# Editing a minibinder against a nuclear transport factor 2 family protein

The target is a nuclear transport factor 2 family protein from Pleioneaceae.

Target sequence: MNKLFKTLQVVGVILLINSNMIAKAQAACDDPAAAVMRIMNCIENENAFCAASGYASNFAKYHNTLDTDTNRPGYFFWLGAFLFIDFELEFDHVVNVAENQVSMRYIETVTFNDGEVFTQYEHALVTVNNSCRMEMWDQYGDNKEQQDVDDKAATLFPF

Starting binder, the first reference: SDLEEKLDHLEAFYDILMIFENEFSKLIEEYKKIEDDPEAREILKDLQGKFEKIQKQLKLAKEEIDKVKEEIKEEEEEEQ

Co-folded model of the target and the binder:
């Protein structure tokens, strides 16, 4: 099992902030794809703080339909942890496919400080709320490729 | 408002970065006690580099939080 993932879950439980989205009568997000890409550019530029502002407090992440048990403290912890890796995204398609919904296909390349490189080919269906903040990221990709990256990321903390 | 929601997210992320700072600080203190071990010295160097990145992000976060708080105050004054 992923030690970093378990560590993030423990920290997340301690900082449990149940901020339910207070729904306001607002028009749908004007350009969901642009909103998602703004966040991805923040991540690529190692500006974790600008990326964090683009997440909804009820954000949930799925991998091949499995809930990753990621709540806001959890995904913010992961976002902070990515400051320690070289993260590159190459998008093939980023397309608005429904109200507040984006389909994207991309190549993710992660390079760790010891020079080890991981490449993942993934598709994601992303839902934003009416404020254009991401509330769901449903990712499809190879489970072993994801596990290998997760296992390596767990070594970012030598404890 | 959008600014208030932004502030909520920024403050939540700031809290997470503070946890990172605290945990790395504790680890750095522990590894300094055994820094004559070459392996411990390499780990300490890595921890210190990560700690510096977190501190940089905390500074940027505080500046942005302060800016958003000022923008909220300005919006409230304009609504009067």
């Amino acid at each position: 099992m992923n030690k970093l993932f378990k560590t993030l879950q423990v920290v997340g439980v301690i900082l449990l902030i149940n901020s339910n989205m207070i729904a306001k009568a607002q028009a749908a997000c004007d350009d969901p794809a642009a909103a998602v890409m703004r966040i991805m550019n923040c991540i690529e530029n190692e500006n974790a703080f600008c990326a964090a502002s683009g997440y909804a407090s009820n954000f949930a992440k799925y991998h091949n339909t499995l809930d990753t048990d990621t709540n806001r403290p959890g995904y913010f912890f992961w976002l902070g942890a990515f400051l320690f890796i070289d993260f590159e995204l190459e998008f093939d398609h980023v397309v608005n496919v429904a109200e507040n919904q984006v389909s994207m296909r991309y190549i993710e390349t992660v390079t760790f400080n010891d020079g080890e490189v991981f490449t993942q080919y993934e598709h994601a269906l992303v839902t934003v709320n009416n404020s254009c903040r991401m509330e769901m990221w449903d990712q499809y990709g190879d489970n072993k490729e994801q596990q290998d990256v997760d296992d390596k990321a767990a070594t970012l903390f030598p404890f | 408002s959008d600014l208030e929601e932004k502030l909520d997210h920024l403050e939540a992320f700031y809290d997470i970065l503070m946890i990172f700072e605290n945990e790395f600080s504790k680890l750095i203190e522990e590894y300094k006690k055994i820094e004559d071990d070459p392996e411990a010295r390499e780990i300490l160097k890595d921890l210190q580099g990560k700690f510096e990145k977190i501190q940089k992000q905390l500074k940027l976060a505080k500046e942005e939080i302060d800016k958003v708080k000022e923008e909220i105050k300005e919006e409230e004054e304009e609504e009067q």

Every structure and every change in binding described here is computed, not measured.

## 1. Is K50R harmful or helpful?

Harmful, the prediction says. Lys50, on the binder's second helix, lies against the target's Phe84 and hydrogen-bonds to the backbone of its Leu156. Arginine keeps the positive charge but ends in a broad, flat group that may fit this spot less well. The variant has no reliable modelled position on the target, so its new contacts are unknown, and the reference stays.

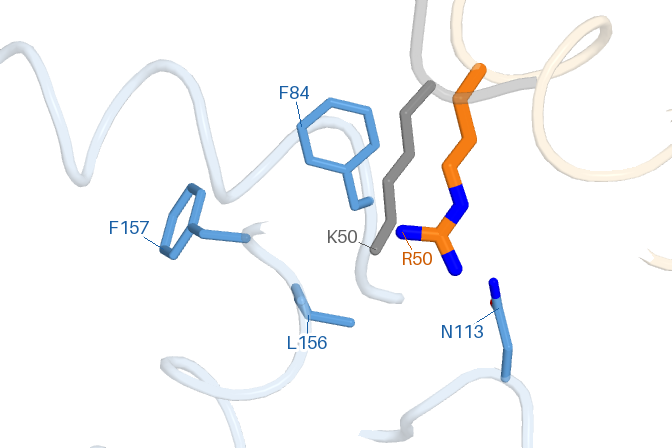
K50R near the target's Phe84 and Leu156, with the old side chain in gray, the new one in orange and target residues in blue. Here and below, any dashes link polar atoms that lie close in one sampled model; a bond that most other predictions lack is treated as absent in the text.

## 2. What's the verdict on E5V: tighter, looser or the same?

Looser, as modelled. Glu5, early in the binder's first helix, rests against the target's Arg133 and forms a salt bridge with it. Valine is short, uncharged and less comfortable in a helix. Losing the charge pair is a plausible reason why the variant finds no convincing fit, and the edit is dropped.

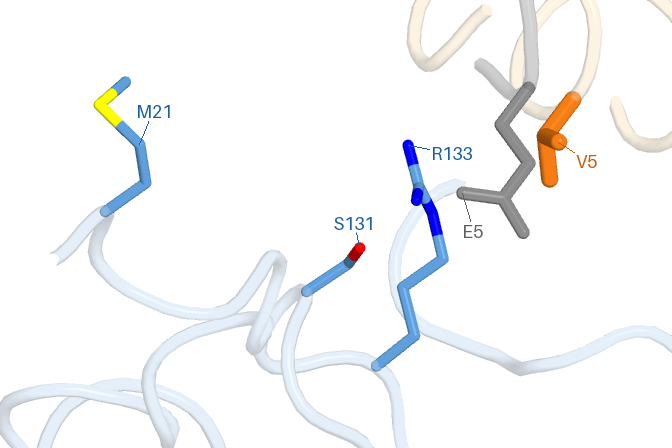
E5V beside the target's Ser131 and Arg133.

## 3. Does I19L raise, lower or preserve predicted binding?

It roughly preserves it. Binder position 19 is in the first helix and makes no lasting contact with the target as either isoleucine or leucine. Exchanging similar hydrophobic side chains where the target doesn't hold them would be expected to matter little. The reference keeps Ile19.

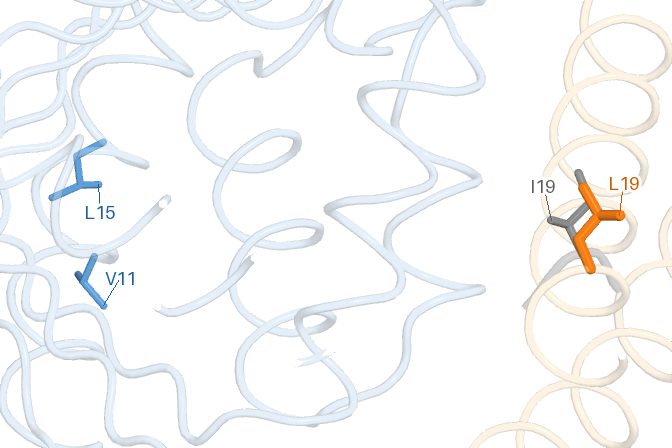
I19L with the target's Val11 and Leu15.

## 4. Would I regret ordering F24M with E64M?

Probably, since predicted binding gets worse. The binder's Phe24 nestles against the target's Phe84 and Phe157, while its Glu64, on the second helix, leans on the target's Phe49. Methionine is hydrophobic but flexible, and may be a poor substitute for a ring among other rings. The variant can't be placed with confidence, and either edit could be responsible. Neither is kept.

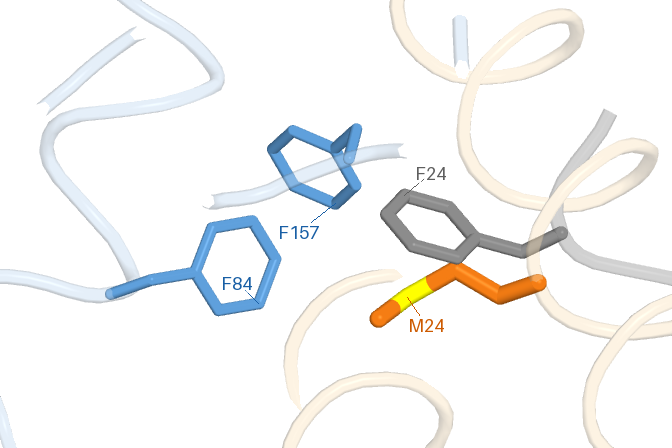
F24M next to the target's Phe84 and Phe157.

## 5. Is the pair L10D and A61F harmful or helpful?

Harmful, going by the prediction. The binder's Leu10 and Ala61 meet the target's Phe49 from opposite helices. Aspartate brings a charge to that oily ring, and phenylalanine adds bulk where there was only a methyl group. Either might explain why no dependable complex emerges, and both are discarded.

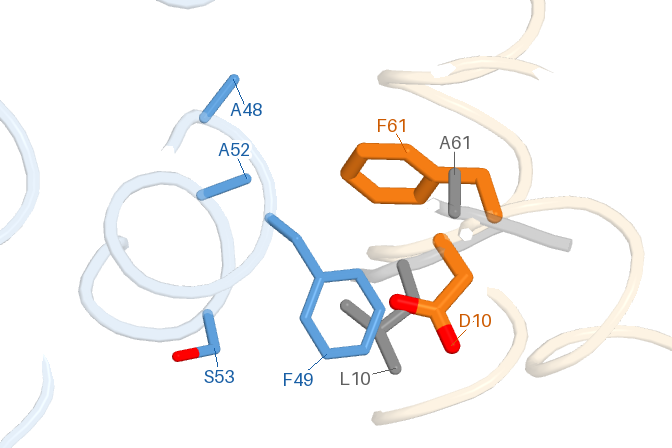
L10D and A61F around the target's Ala48, Phe49, Ala52 and Ser53.

## 6. Does D8W make binding tighter, looser or the same?

Looser, by computation. Asp8, on the binder's first helix, forms a salt bridge with the target's Arg72. Tryptophan can stack against an arginine, but it is large and offers no opposite charge. The variant's placement is uncertain, which suggests the ring doesn't make up for the lost pairing. Asp8 stays.

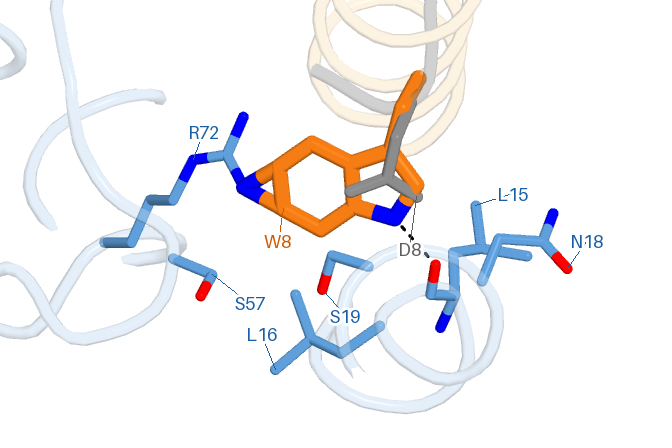
D8W near the target's Ser57 and Arg72.

## 7. Consider F13N with L47I: is binding raised, lowered or preserved?

Lowered, in the model. The binder's Phe13 sits in a hydrophobic pocket formed by the target's Ala48, Phe49, Ala52, Phe76, Leu79 and Gly80. Small, polar asparagine would leave much of that unfilled. The binder's Leu47 only grazes the target's Pro158, so F13N is the likelier cause, though it isn't tested alone. No clear binding arrangement survives, and the reference is unchanged.

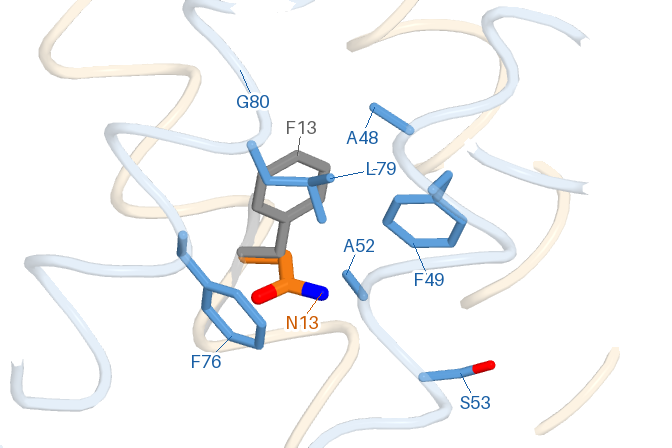
F13N, laid onto the reference's pose, among the target's Phe49, Ala52, Phe76, Leu79 and Gly80.

## 8. Is D8Q with I16D an order I'd regret?

Probably, as binding is expected to weaken. Glutamine at binder position 8 remains polar but gives up the charge that pairs with the target's Arg72. Further along the helix, aspartate replaces Ile16, whose hydrocarbon side chain covers the target's Pro73 and Phe76. Both changes look costly, and with the complex left uncertain their shares can't be separated. Neither goes forward.

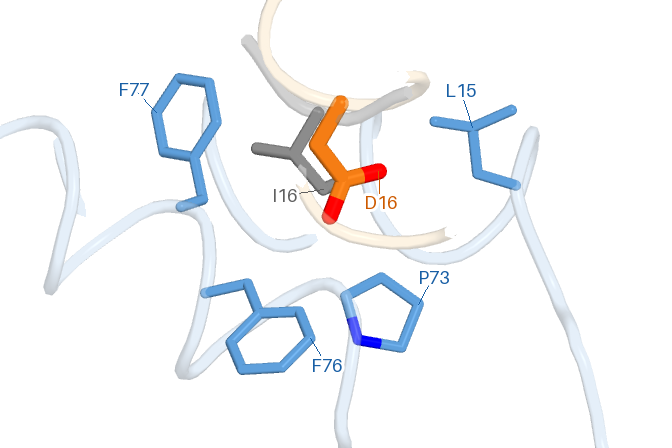
I16D, overlaid on the reference's pose, by the target's Pro73, Phe76 and Phe77.

## 9. Are L27H and K50E together harmful or helpful?

Harmful, the model suggests. The binder's Leu27 touches Phe159 at the end of the target chain, and histidine is a more polar partner for that ring. Glutamate at binder position 50 shortens the side chain beside the target's Phe84 and cannot donate lysine's hydrogen bond to the Leu156 backbone. The variant doesn't dock convincingly, perhaps for both reasons, and is set aside.

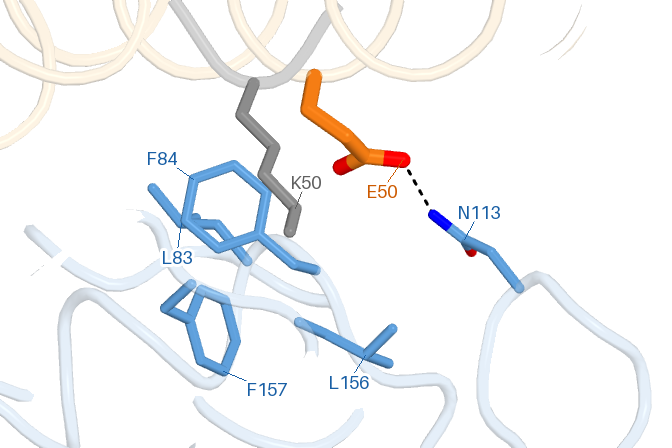
K50E beside the target's Leu83, Phe84 and Leu156.

## 10. Give a verdict on S1E with D8F: tighter, looser or the same?

Looser, according to the prediction, with no trustworthy geometry for the complex. Ser1, at the binder's tip, has no regular partner on the target, whereas D8F removes the salt bridge to the target's Arg72. Every replacement of Asp8 so far has lost the charge and fared worse, which points to D8F without clearing S1E. Both edits are dropped.

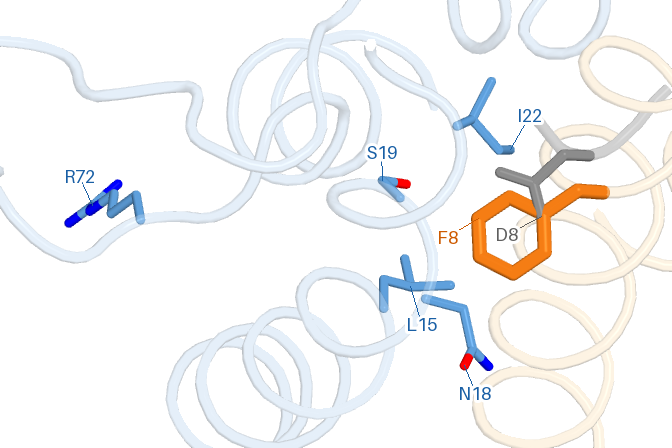
D8F with the target's Leu15, Asn18, Ser19 and Arg72.

## 11. Does A61R raise, lower or preserve binding?

It is predicted to lower it. The binder's Ala61 presents just a methyl group to the target's Phe49, and arginine is long and charged. As with the variant carrying phenylalanine here, the binder has no well-defined seat on the target. A shortage of room would account for both results. The reference holds.

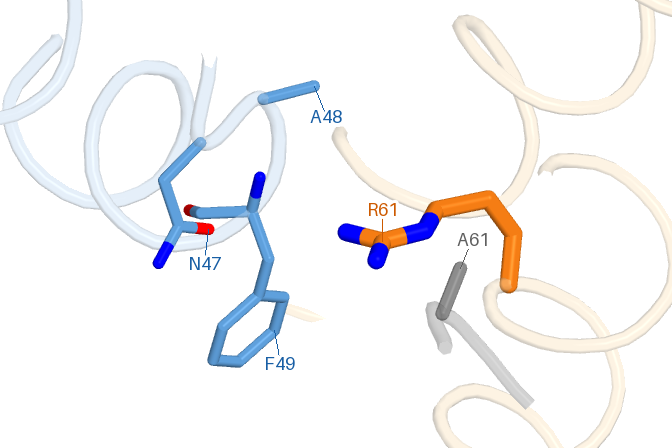
A61R near the target's Asn47, Ala48 and Phe49.

## 12. Would I regret ordering K50L?

Probably: computed binding drops. Leucine might seem a natural neighbor for the target's Phe84, but it is branched and lacks the amino group that the binder's Lys50 extends to the target's Leu156 backbone. The modelled complex becomes unreliable. Taken with the arginine and glutamate variants, this suggests that lysine's slender stem and charged tip suit the site, so it stays.

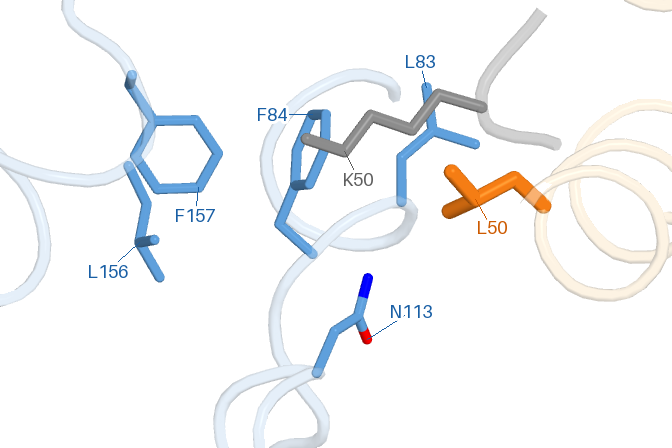
K50L with the target's Phe84, Leu156 and Phe157.

## 13. Is D15E with K53S harmful or helpful?

Harmful, as computed. The binder's Asp15 has no persistent target contact, and glutamate preserves its charge. Lys53, on the binder's second helix, hydrogen-bonds to the backbone of the target's Leu83, a reach that serine probably can't match. That makes K53S the stronger suspect, but the edits come together and the variant's position is unresolved. Neither is retained.

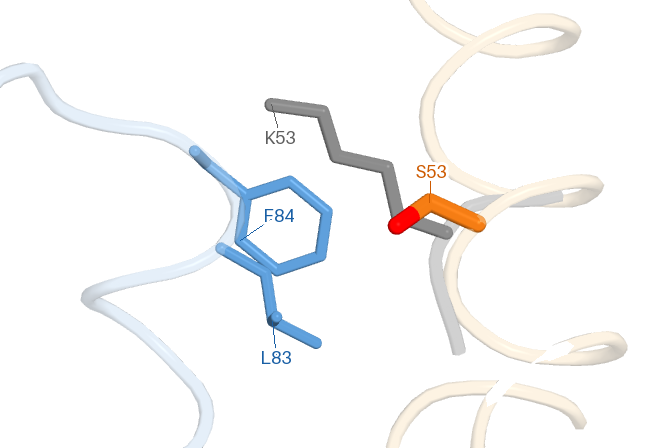
K53S by the target's Leu83 and Phe84.

## 14. What's the verdict on F13H with I54F: tighter, looser or the same?

Looser, the model predicts. Histidine keeps a ring at binder position 13, but a smaller, more polar one for the oily pocket between the target's Phe49 and Phe76. The binder's Ile54 already rests on the target's Phe84, where phenylalanine could be too bulky. No credible fit is found to tell these explanations apart, and the reference stays.

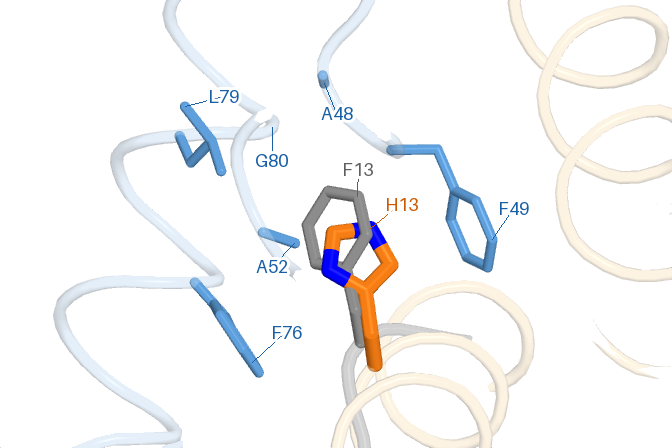
F13H, placed on the reference's pose, amid the target's Ala48, Phe49, Ala52, Phe76 and Leu79.

## 15. Consider A12Q with I43L: is binding raised, lowered or preserved?

Lowered, in the prediction. The binder's Ala12 lies against the target's Phe76, and glutamine would bring a polar amide to that ring. Ile43, on the binder's second helix, has no stable contact with the target, though changing it could affect the binder's own fold. The complex is too uncertain to show which matters, and both edits are left behind.

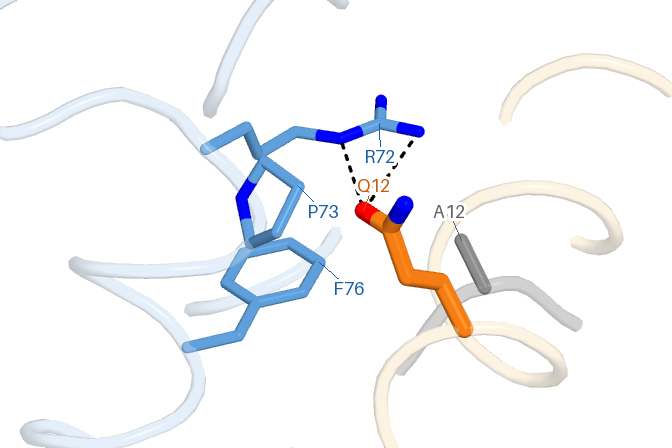
A12Q near the target's Arg72, Pro73 and Phe76.

## 16. Is A12F something I'd regret ordering?

Not really, since predicted binding is about unchanged. Where the binder's Ala12 touches the target's Phe76, phenylalanine also reaches Arg72 and Pro73. Meanwhile the binder's Ile16 loses its contact with Phe76, so the gain and loss may cancel. There seems to be room here, making size alone an unlikely explanation for the glutamine variant's result. The reference keeps Ala12.

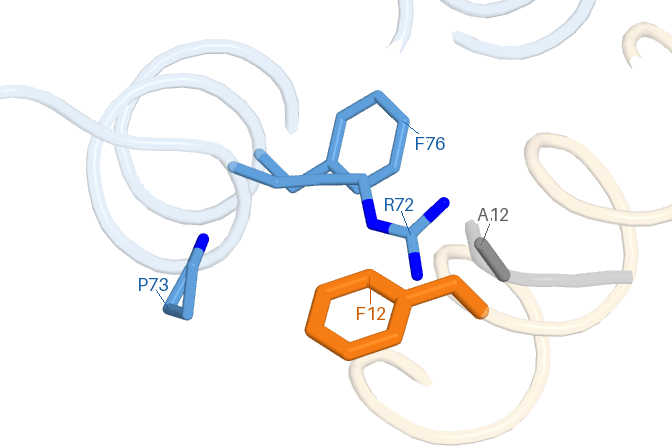
A12F against the target's Arg72, Pro73 and Phe76.

## 17. Is the pair L27I and D46V harmful or helpful?

Harmful, by the model's estimate. The binder's Leu27 meets the target's Phe159, and its Asp46 just brushes the target's Asn113. Both replacements branch close to the backbone, which helices tend to dislike, but these modest contacts don't explain why the variant loses a definite place on the target. Neither edit is kept.

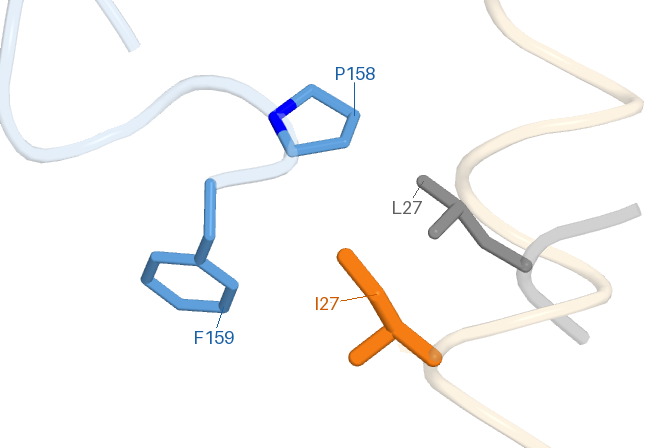
L27I beside the target's Pro158 and Phe159.

## 18. Give a verdict on A61G: tighter, looser or the same?

Much tighter, as predicted. Without alanine's methyl group, binder position 61 hardly meets the target's Phe49. Elsewhere, though, the binder's Tyr14 now contacts Phe49, and its Phe20 reaches the target's Phe84.

Glycine usually destabilizes a helix, but here the freed space may let the binder settle more snugly around Phe49. That reading also fits the poorer results with phenylalanine and arginine at this position. The A61G variant becomes the reference.

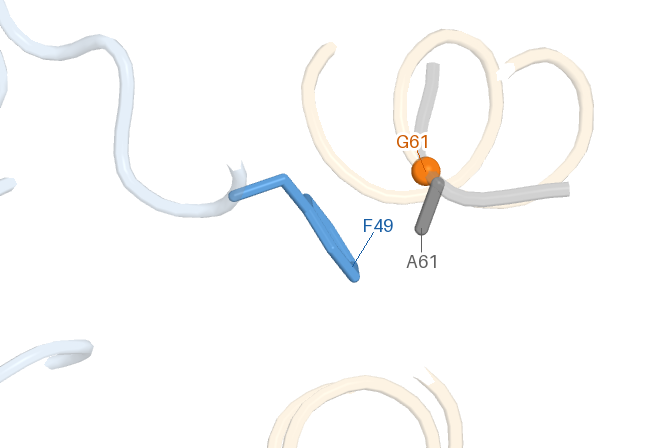
A61G next to the target's Phe49.

## 19. Do H9A and Q57H together raise, lower or preserve binding?

They raise it, the prediction says. In the reference, the binder's His9 hydrogen-bonds to the target's Arg72 and Tyr55 backbone, and lies against Tyr55 and Ser57. Alanine gives these up and touches the target's Ser53. At binder position 57, histidine keeps glutamine's contact with the target's Leu83 but loses its hydrogen bonds to the backbone of Glu46 and Ala48.

Elsewhere, the binder's Glu5 gains a hydrogen bond to the target's Ser131, while Leu10 reaches the target's Ser53 and Lys53 reaches its Phe84. The binder's Ala12 and Ile16 part from the target's Arg72 and Pro73, respectively, and Lys50 loses its bond to the target's Leu156. A better overall seating may outweigh the lost hydrogen bonds, though neither edit can be credited alone. Both are carried forward.

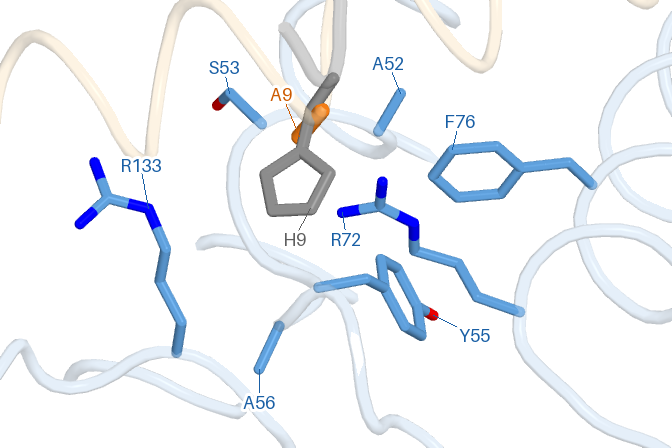
H9A with the target's Ala52, Ser53, Tyr55 and Arg72.

## What this target wants from a binder

The best design carries H9A, Q57H and A61G. It is predicted to bind far better than the starting design, and its interface is modelled with confidence.

Final binder: SDLEEKLDALEAFYDILMIFENEFSKLIEEYKKIEDDPEAREILKDLQGKFEKIQKHLKLGKEEIDKVKEEIKEEEEEEQ

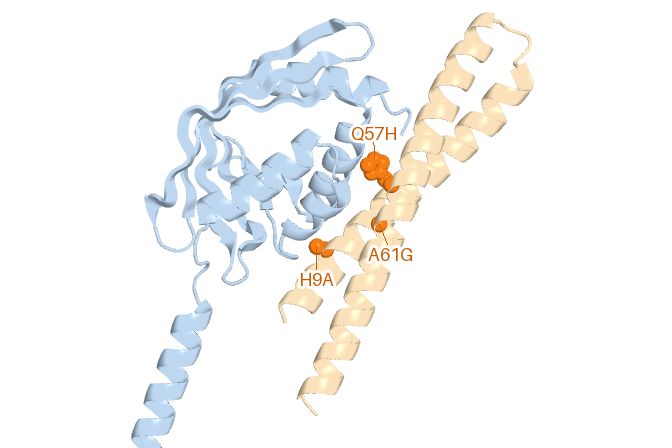
The whole final complex, with the target in pale blue, the binder in pale orange and side chains that differ from the start as orange spheres.

The predictions favor a hydrophobic face spread across both binder helices. Phe13 fills the pocket between the target's Phe49 and Phe76, flanked by the binder's Leu10, Tyr14 and Leu17 on Phe49 and its Ala12 and Ile16 on Phe76. Further along, the binder's Phe20, Phe24 and Ile54 gather around the target's Phe84, and its Leu27 meets the target's Pro158.

At the edges, the predictions favor acidic side chains at binder positions 2, 5 and 8, facing the target's Arg133 and Arg72. They also favor lysines at binder positions 50 and 53. Both lie against the target's Phe84, and Lys53 additionally bonds to the target's Leu83 backbone and pairs with its Glu46. Lys50's hydrogen bond is absent from the best design, so that bond alone is unlikely to explain the preference.

The clearest predicted gain comes from making room, with glycine at binder position 61 beside the target's Phe49. Alanine at 9 and histidine at 57 are favored as a pair. The predictions argue against bulk at 61, against removing the charge at 5 or 8, and against polar residues at 10, 13 and 16, although that last advice rests on paired edits. Extra contact is not enough in itself: phenylalanine at 12 touches more of the target with no clear predicted gain.